The target is a putative DNA gyrase inhibitory protein from Bacillota: MELQFELLADQQLAYMRRIGAYGEENYELMDKFKNWAGKNQLLNEDAIIYGIARDNPQITAPENCRYDVGIVVGADFKVNELEIERIEGGRYLIFKIEHTAAAVQEFWNGVFRILQEKNQIFDENRLILERYAVKLVEKGYCEFCVPIK

The starting design is a minibinder of 71 residues: DLLKEFLEQVEKKGFNYAVGTLSYRVGMAYLYGKLRGSKEEKKALREAIEAIEEKDKEKVLKIAKDYLKSQ

This is the structural model for those sequences.
Amino acid sequence: MELQFELLADQQLAYMRRIGAYGEENYELMDKFKNWAGKNQLLNEDAIIYGIARDNPQITAPENCRYDVGIVVGADFKVNELEIERIEGGRYLIFKIEHTAAAVQEFWNGVFRILQEKNQIFDENRLILERYAVKLVEKGYCEFCVPIK
Amino acid sequence: DLLKEFLEQVEKKGFNYAVGTLSYRVGMAYLYGKLRGSKEEKKALREAIEAIEEKDKEKVLKIAKDYLKSQ
Repeated sequence: MELQFELLADQQLAYMRRIGAYGEENYELMDKFKNWAGKNQLLNEDAIIYGIARDNPQITAPENCRYDVGIVVGADFKVNELEIERIEGGRYLIFKIEHTAAAVQEFWNGVFRILQEKNQIFDENRLILERYAVKLVEKGYCEFCVPIK
Repeated sequence: DLLKEFLEQVEKKGFNYAVGTLSYRVGMAYLYGKLRGSKEEKKALREAIEAIEEKDKEKVLKIAKDYLKSQ
């Protein structure tokens, strides 16, 4: 696990949404989205895909949990198949990890302790971003972008 | 009940899957400052997360089982 502070710009996200219990169906949405994006020639080497769990499953009933998968696009991007939302930039702590289930488990298991050790405060008004930059994924890595105050 | 669901998932989907789900749920709860439950449940969850970090499978299972027996 490698840590880096990053100041992100605001980003335009074109995304698909699934509503339901978080689990294997989120991977199905990710696969569906990547297939759609590939067919629409959006998966170039600079492409960035985000996965976003919008809800806290301890508070939100499983049938109401929202999971989004989207791609960073330009301001003029429009298609009927996708919703558009601006992702708020600002200060993030970036966790670069191996693109494996074990590394994801370790991230979630340790994220709060690591923020405390780094004297950082989670910004609950912004989203935790699962960042899949094509260049990094090709090297076997992905990122968790944790918003900080 | 996170620890009850954890043990059910161990039986249905295996230990590693169950740990992944538990780690996600507890990690999210800690970040939002909304870990819910009794003092005893919160203690058991903290101890389970520490045992998971130590990679001590038997300790994780014992913590979860002992907590449920006490309820």

The site combines a helical stretch of the target, bearing Q105, W108, N109, V111 and F112, with loop residues that include Y22, P57, Q58 and F122. The binder meets it mainly through helix 2, with helices 1 and 3 adding salt bridges. All structures and outcomes here are computed predictions, not laboratory measurements. Each variant is made from the running best, initially the starting design.

Binder S23, in helix 2, hydrogen-bonds to target Q105 and N109 and touches W108, while the binder's loop residue K34 rests on target I59. Can S23W/K34T be regarded as beneficial?

No, it is predicted to be very detrimental. The binder cannot be placed on the target with confidence. Tryptophan may be too bulky for the serine's space, though K34T could also contribute.

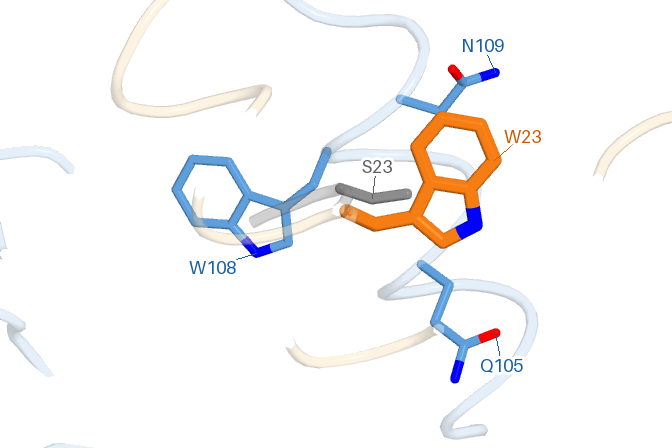
Binder S23W is shown with target Q105, W108 and N109, with the old side chain gray, the new one orange and the target's residues blue. Each close-up shows one of several predicted models, with close polar atoms joined by dashes; only those that persist from model to model count as bonds in the text.

Binder K13, in helix 1, forms a salt bridge with target E24, and binder G27, in helix 2, grazes target W108. Is K13N/G27W predicted to improve on the running best?

No, it is a large predicted step backward, with no reliable pose. Asparagine lacks the charge for a salt bridge, and a large ring replacing glycine may push helix 2 away from the target.

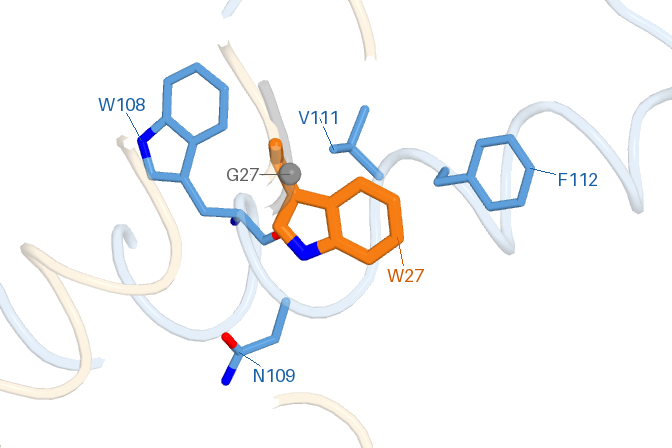
Binder G27W is shown with target W108, N109, V111 and F112.

Binder Y24, in helix 2, lies against target Y22, P57 and W108, and binder E53, in helix 3, pairs with target R113. Does Y24Q/E53D reduce the binder's hold?

No, the modelled hold is about the same, and the starting design stays. Binder Q24 keeps only target W108, while D53 trades the salt bridge for a hydrogen bond to target N109. Neither the tyrosine ring nor that bridge appears essential.

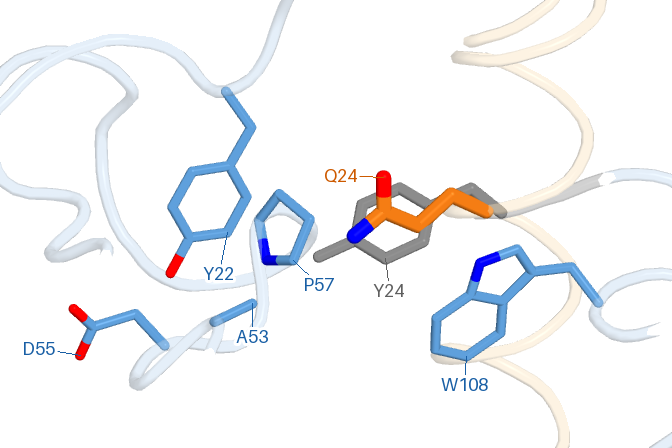
Binder Y24Q is shown with target Y22, P57 and W108.

Binder Y30, in helix 2, leans on target F112, and the binder's loop residue L35 brushes target Q58. If only improvements are worth keeping, does Y30A/L35K qualify?

It doesn't; predicted binding is flat. Binder A30 still reaches target F112, while K35 makes no lasting contact. Position 30 apparently can serve this aromatic neighbor without a ring of its own.

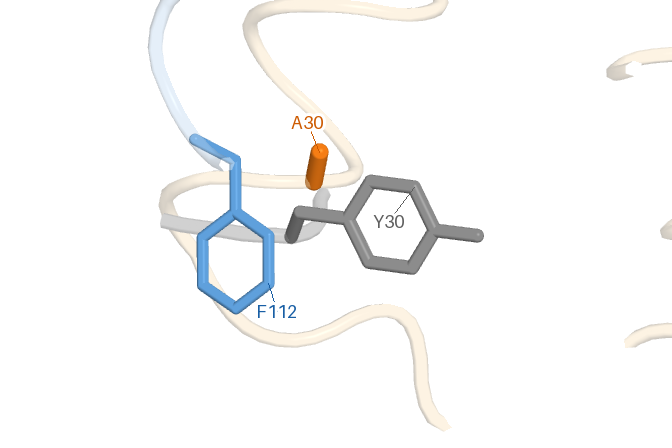
Binder Y30A is shown with target F112.

Binder S23 sits against target Q105, W108 and N109, and binder Y32, late in helix 2, meets target F122 and E124. Would S23F/Y32L be a step backward?

Yes, predicted binding worsens sharply, and no dependable pose emerges. As with tryptophan, a rigid aromatic ring may crowd position 23, but the loss of Y32 could matter as much.

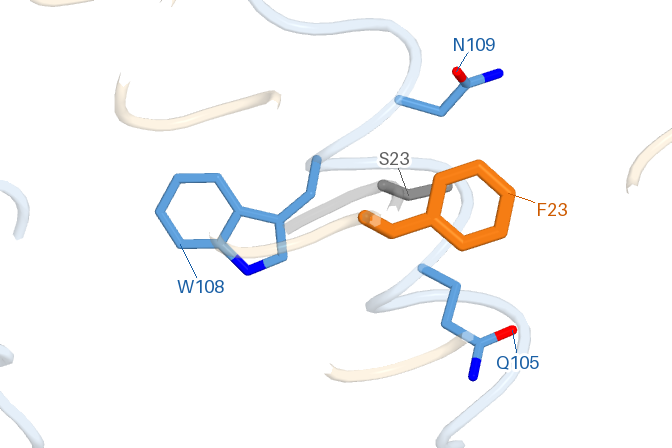
Binder S23F is shown with target Q105, W108 and N109.

Binder M28, in helix 2, presses on target W108, while Y32 contacts target F122 and E124. Can M28N/Y32L be regarded as beneficial for engaging the target?

No, it is strongly detrimental in the prediction. Binder N28 touches target P57 and W108, and L32 shifts to target D55 and N56. Hydrogen bonds to target Q105 and N109 also disappear. A polar amide probably suits the tryptophan less well than methionine does, and leucine gives up the aromatic pairing with target F122.

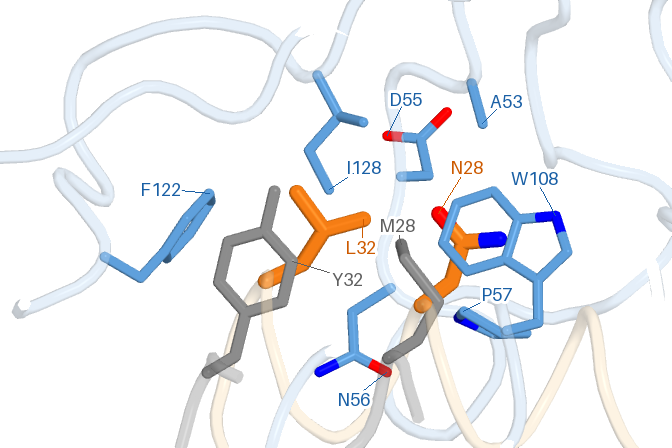
Binder M28N/Y32L is shown with target D55, N56, P57, W108 and F122.

Binder L31, in helix 2, nestles among target V111, F112 and F122. Binder I49, in helix 3, touches target N109 and hydrogen-bonds to it through the backbone. Is L31K/I49T an improvement on the running best?

No, it is computed to be much worse, and its placement is uncertain. Putting a charge into that hydrophobic patch is a likely cost, although I49T may share the blame.

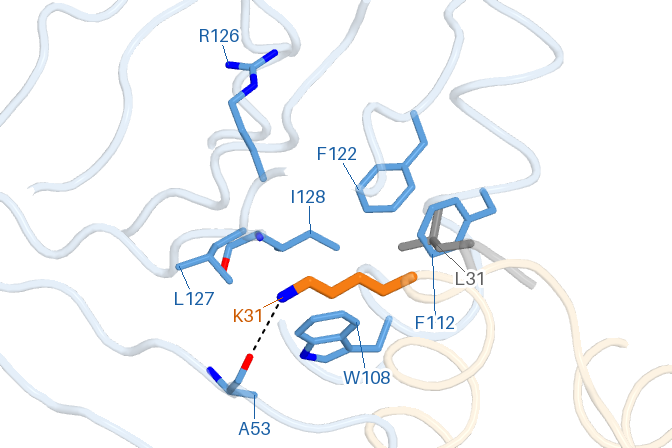
Binder L31K is shown with target W108, F112, F122 and I128.

Binder L31 contacts target V111, F112 and F122, while the binder's loop residue R36 skims target Q58 and I59. Does L31M/R36K loosen the hold on the target?

Yes, the predicted hold is greatly reduced. Binder M31 adds target L115 and I128 to the leucine's partners, and the K36 backbone hydrogen-bonds to target Q58. Meanwhile, binder S23 loses its bond to target Q105, and Y32 leaves target E124. These mixed changes do not explain so large a drop.

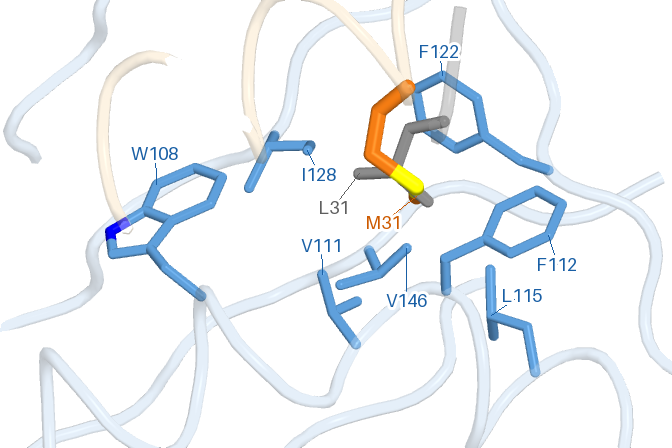
Binder L31M is shown with target V111, F112, L115, F122 and I128.

Binder Y24 covers target Y22, P57 and W108, and Y32 covers target F122 and E124. Does Y24K/Y32H qualify as a gain worth keeping?

It doesn't; predicted binding falls steeply. Binder K24 retains only target W108, and H32 only target F122. Since glutamine at position 24 is tolerated with similarly reduced contact, the new charge or the smaller ring at 32 is the likelier cause.

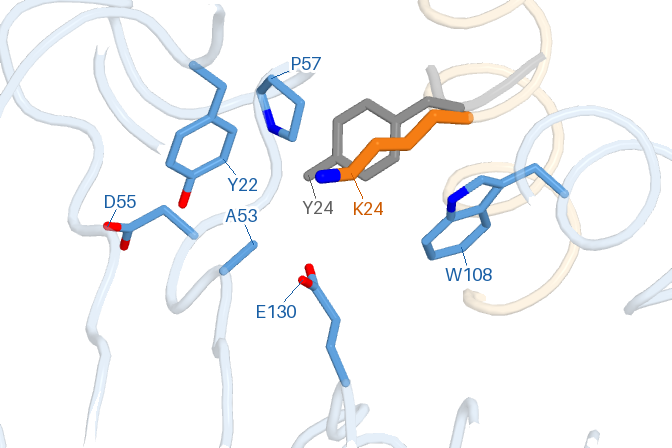
Binder Y24K is shown with target Y22, D55, P57 and W108.

Binder L2, in helix 1, just reaches target Q58, and binder I49 contacts target N109. Would L2H/I49T set this binder back?

Yes, modelled binding becomes far worse. Binder H2 gains a hydrogen bond to target Q58 and T49 keeps its contacts with target N109, though S23 loses its bond to target Q105. The contacts offer no clear explanation. Replacing two hydrophobic residues may disturb the binder's own helical packing.

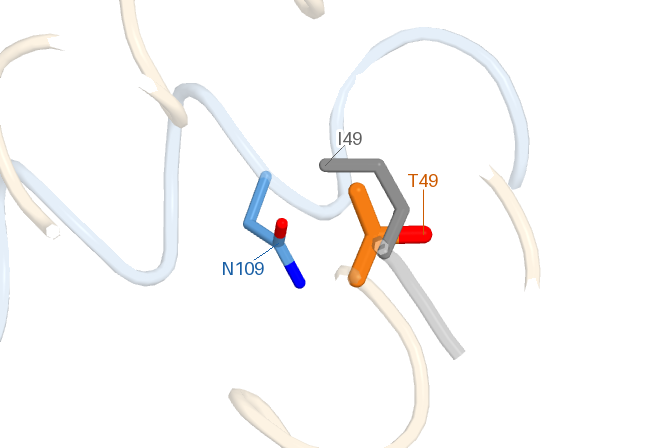
Binder I49T is shown with target N109.

Binder S23 hydrogen-bonds to target Q105 and N109, and neighboring Y24 rests on target Y22, P57 and W108. Can S23L/Y24F be regarded as beneficial?

Yes, it is predicted to be beneficial, and it becomes the running best. Binder L23 lies against target Q105 and N109, and F24 keeps the tyrosine's partners. The binder's N16 backbone now hydrogen-bonds to target Q105 and its E53 to target N109, while V19 and I49 lose their packing there. Leucine may fill space that aromatic rings overfill, and the tyrosine hydroxyl seems dispensable, but neither mutation is tested alone.

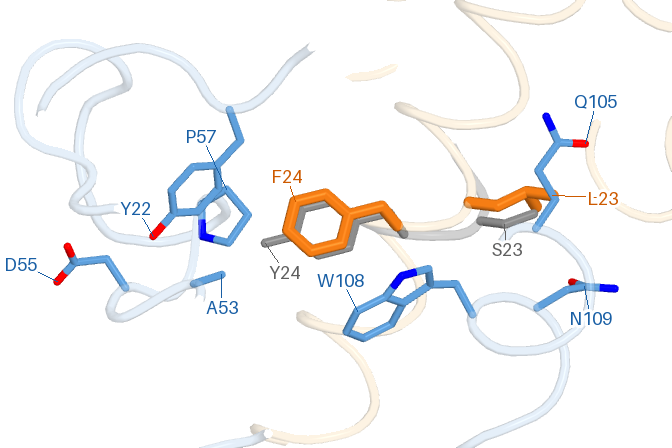
Binder S23L/Y24F is shown with target Y22, P57, Q105, W108 and N109.

With S23L/Y24F carried forward, binder M28 touches target W108 and E53 bonds to target N109. Does M28I/E53H reduce how well the binder holds on?

Yes, the expected hold is much weaker, with no trustworthy pose. Isoleucine branches close to the backbone and may fit less well than flexible methionine, while histidine may not preserve the hydrogen bond.

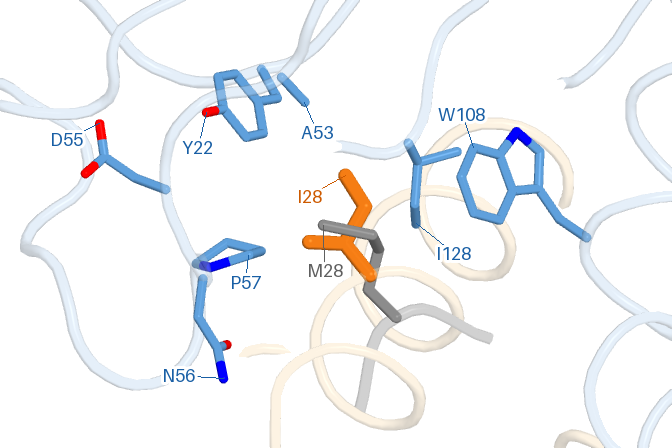
Binder M28I is shown with target A53, P57, W108 and I128.

Binder L31 meets target V111, F112 and F122, and Y32 now touches target N56, F122 and E124. Is L31I/Y32L predicted to be an improvement?

No, the prediction is a major step backward, and the binder finds no convincing position. The hydrophobic patch may be sensitive to side-chain shape, although Y32L also appears in two earlier setbacks and could account for this one.

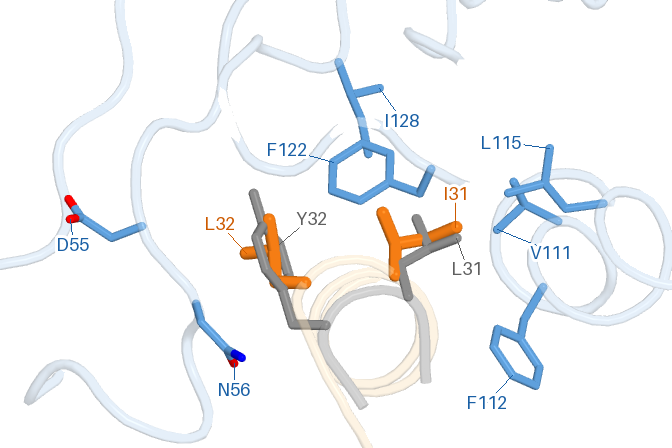
Binder L31I/Y32L is shown with target N56, V111, F112 and F122.

Binder L23 lies on target Q105 and N109, and R36 lightly contacts target Q58 and I59. Does L23Q/R36L weaken the binder's hold?

Yes, the computed hold drops sharply, leaving no reliable contacts to inspect. Glutamine is near leucine in size, so its polarity may be the problem, but the loop mutation cannot be ruled out.

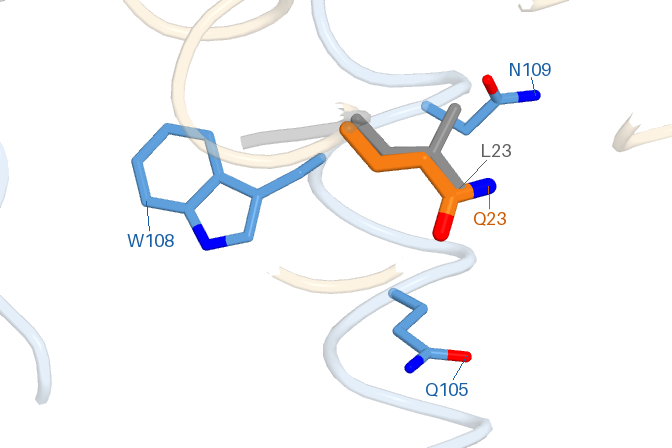
Binder L23Q is shown with target Q105, W108 and N109.

Binder V19, in helix 2, now only grazes target Q105, as R36 does target Q58 and I59. If a variant must improve binding to be kept, does V19H/R36Y qualify?

It doesn't; predicted binding goes far down, and the pose is unresolved. Such faint original contacts do not explain the result. The new rings might crowd the interface or unsettle the binder's fold.

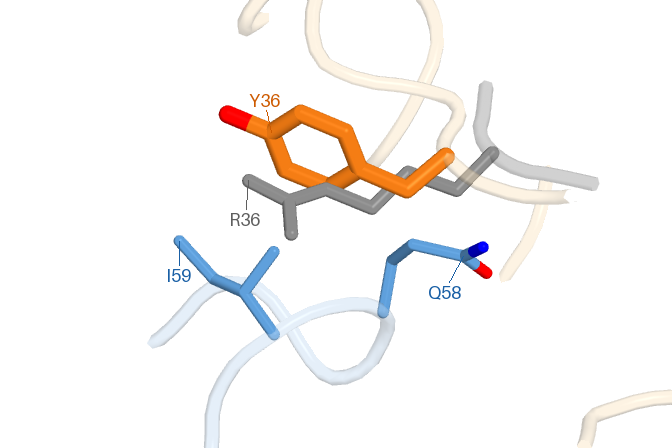
Binder R36Y is shown with target Q58 and I59.

Binder L31 sits among target V111, F112 and F122, and E53 hydrogen-bonds to target N109. Would L31M/E53P be a step backward?

Yes, predicted binding worsens greatly, and no credible complex results. Proline may disrupt helix 3 and cannot make the glutamate's side-chain bond. L31M again accompanies a large loss, suggesting that methionine is a poor substitute here.

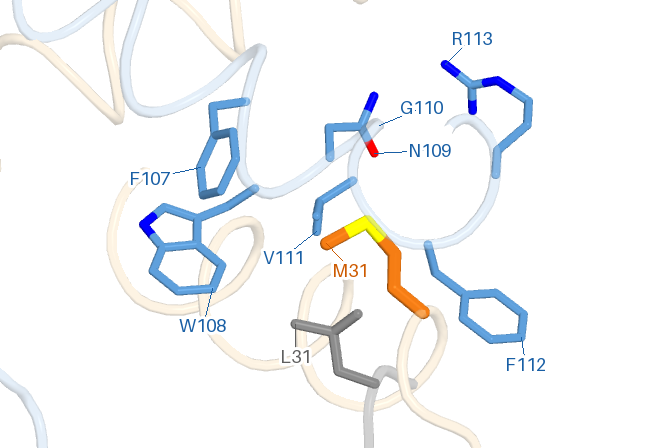
Binder L31M, with the variant laid onto the earlier design's pose, is shown with target W108, V111 and F112.

Binder Y30 rests against target F112, and R36 brushes target Q58 and I59. Can Y30L/R36P be regarded as beneficial for engaging the target?

Yes, it is modelled as beneficial and becomes the running best. Binder L30 keeps contact with target F112, P36 settles against target Q58, and binder R25 gains a hydrogen bond to that same glutamine. Leucine may offer sufficient nonpolar surface while proline steadies the loop, though their contributions cannot be separated.

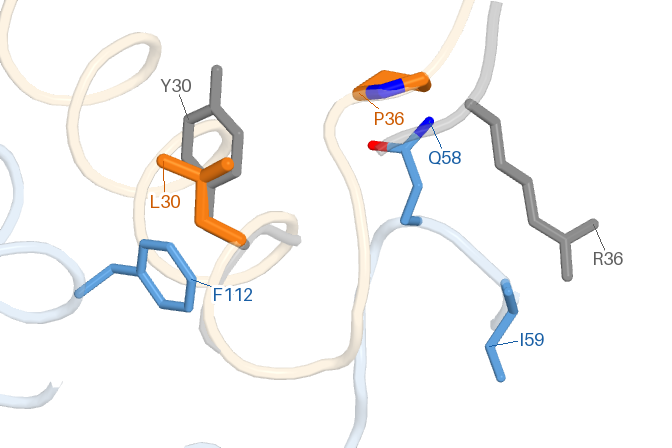
Binder Y30L/R36P is shown with target Q58, I59 and F112.

The best design overall carries S23L/Y24F/Y30L/R36P and is predicted to bind far better than the start, with a confidently modelled interface: DLLKEFLEQVEKKGFNYAVGTLLFRVGMALLYGKLPGSKEEKKALREAIEAIEEKDKEKVLKIAKDYLKSQ

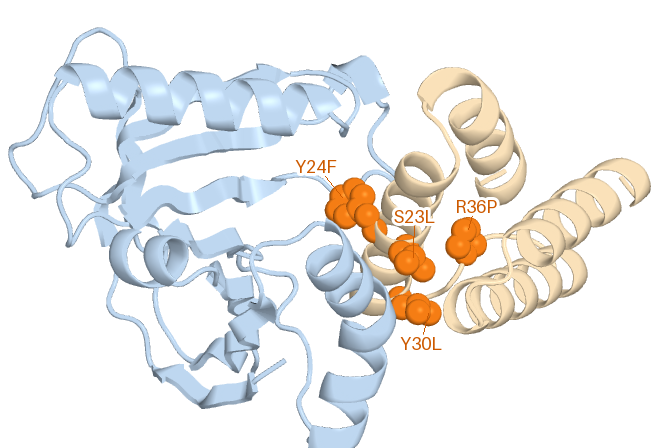
The whole final complex is shown with the target pale blue, the binder pale orange and the side chains that differ from the start as orange spheres.

What, then, does this target want from a binder?

The predictions favor a closely fitted, largely hydrophobic face on helix 2. Binder L23 lies on target Q105 and N109, F24 on target Y22, P57 and W108, and M28 on target W108. Further along, binder L30 meets target F112, L31 fits among target V111, F112 and F122, and Y32 offers a ring to target F122. Around this core, binder K13 and Y17 engage target E24, binder N16 and E53 hydrogen-bond to target Q105 and N109 respectively, and binder R25 and P36 meet target Q58.

Binder positions 24 and 30 allow some variety, whereas every variant altering M28, L31, Y32 or I49 fares much worse, even when the replacement is conservative. The predictions also argue against aromatic rings or glutamine at 23, bulk at 27, lysine at 24 or 31, and proline at 53. Because all mutations come in pairs, these preferences remain inferences, and additional contacts alone are no guarantee of better predicted binding.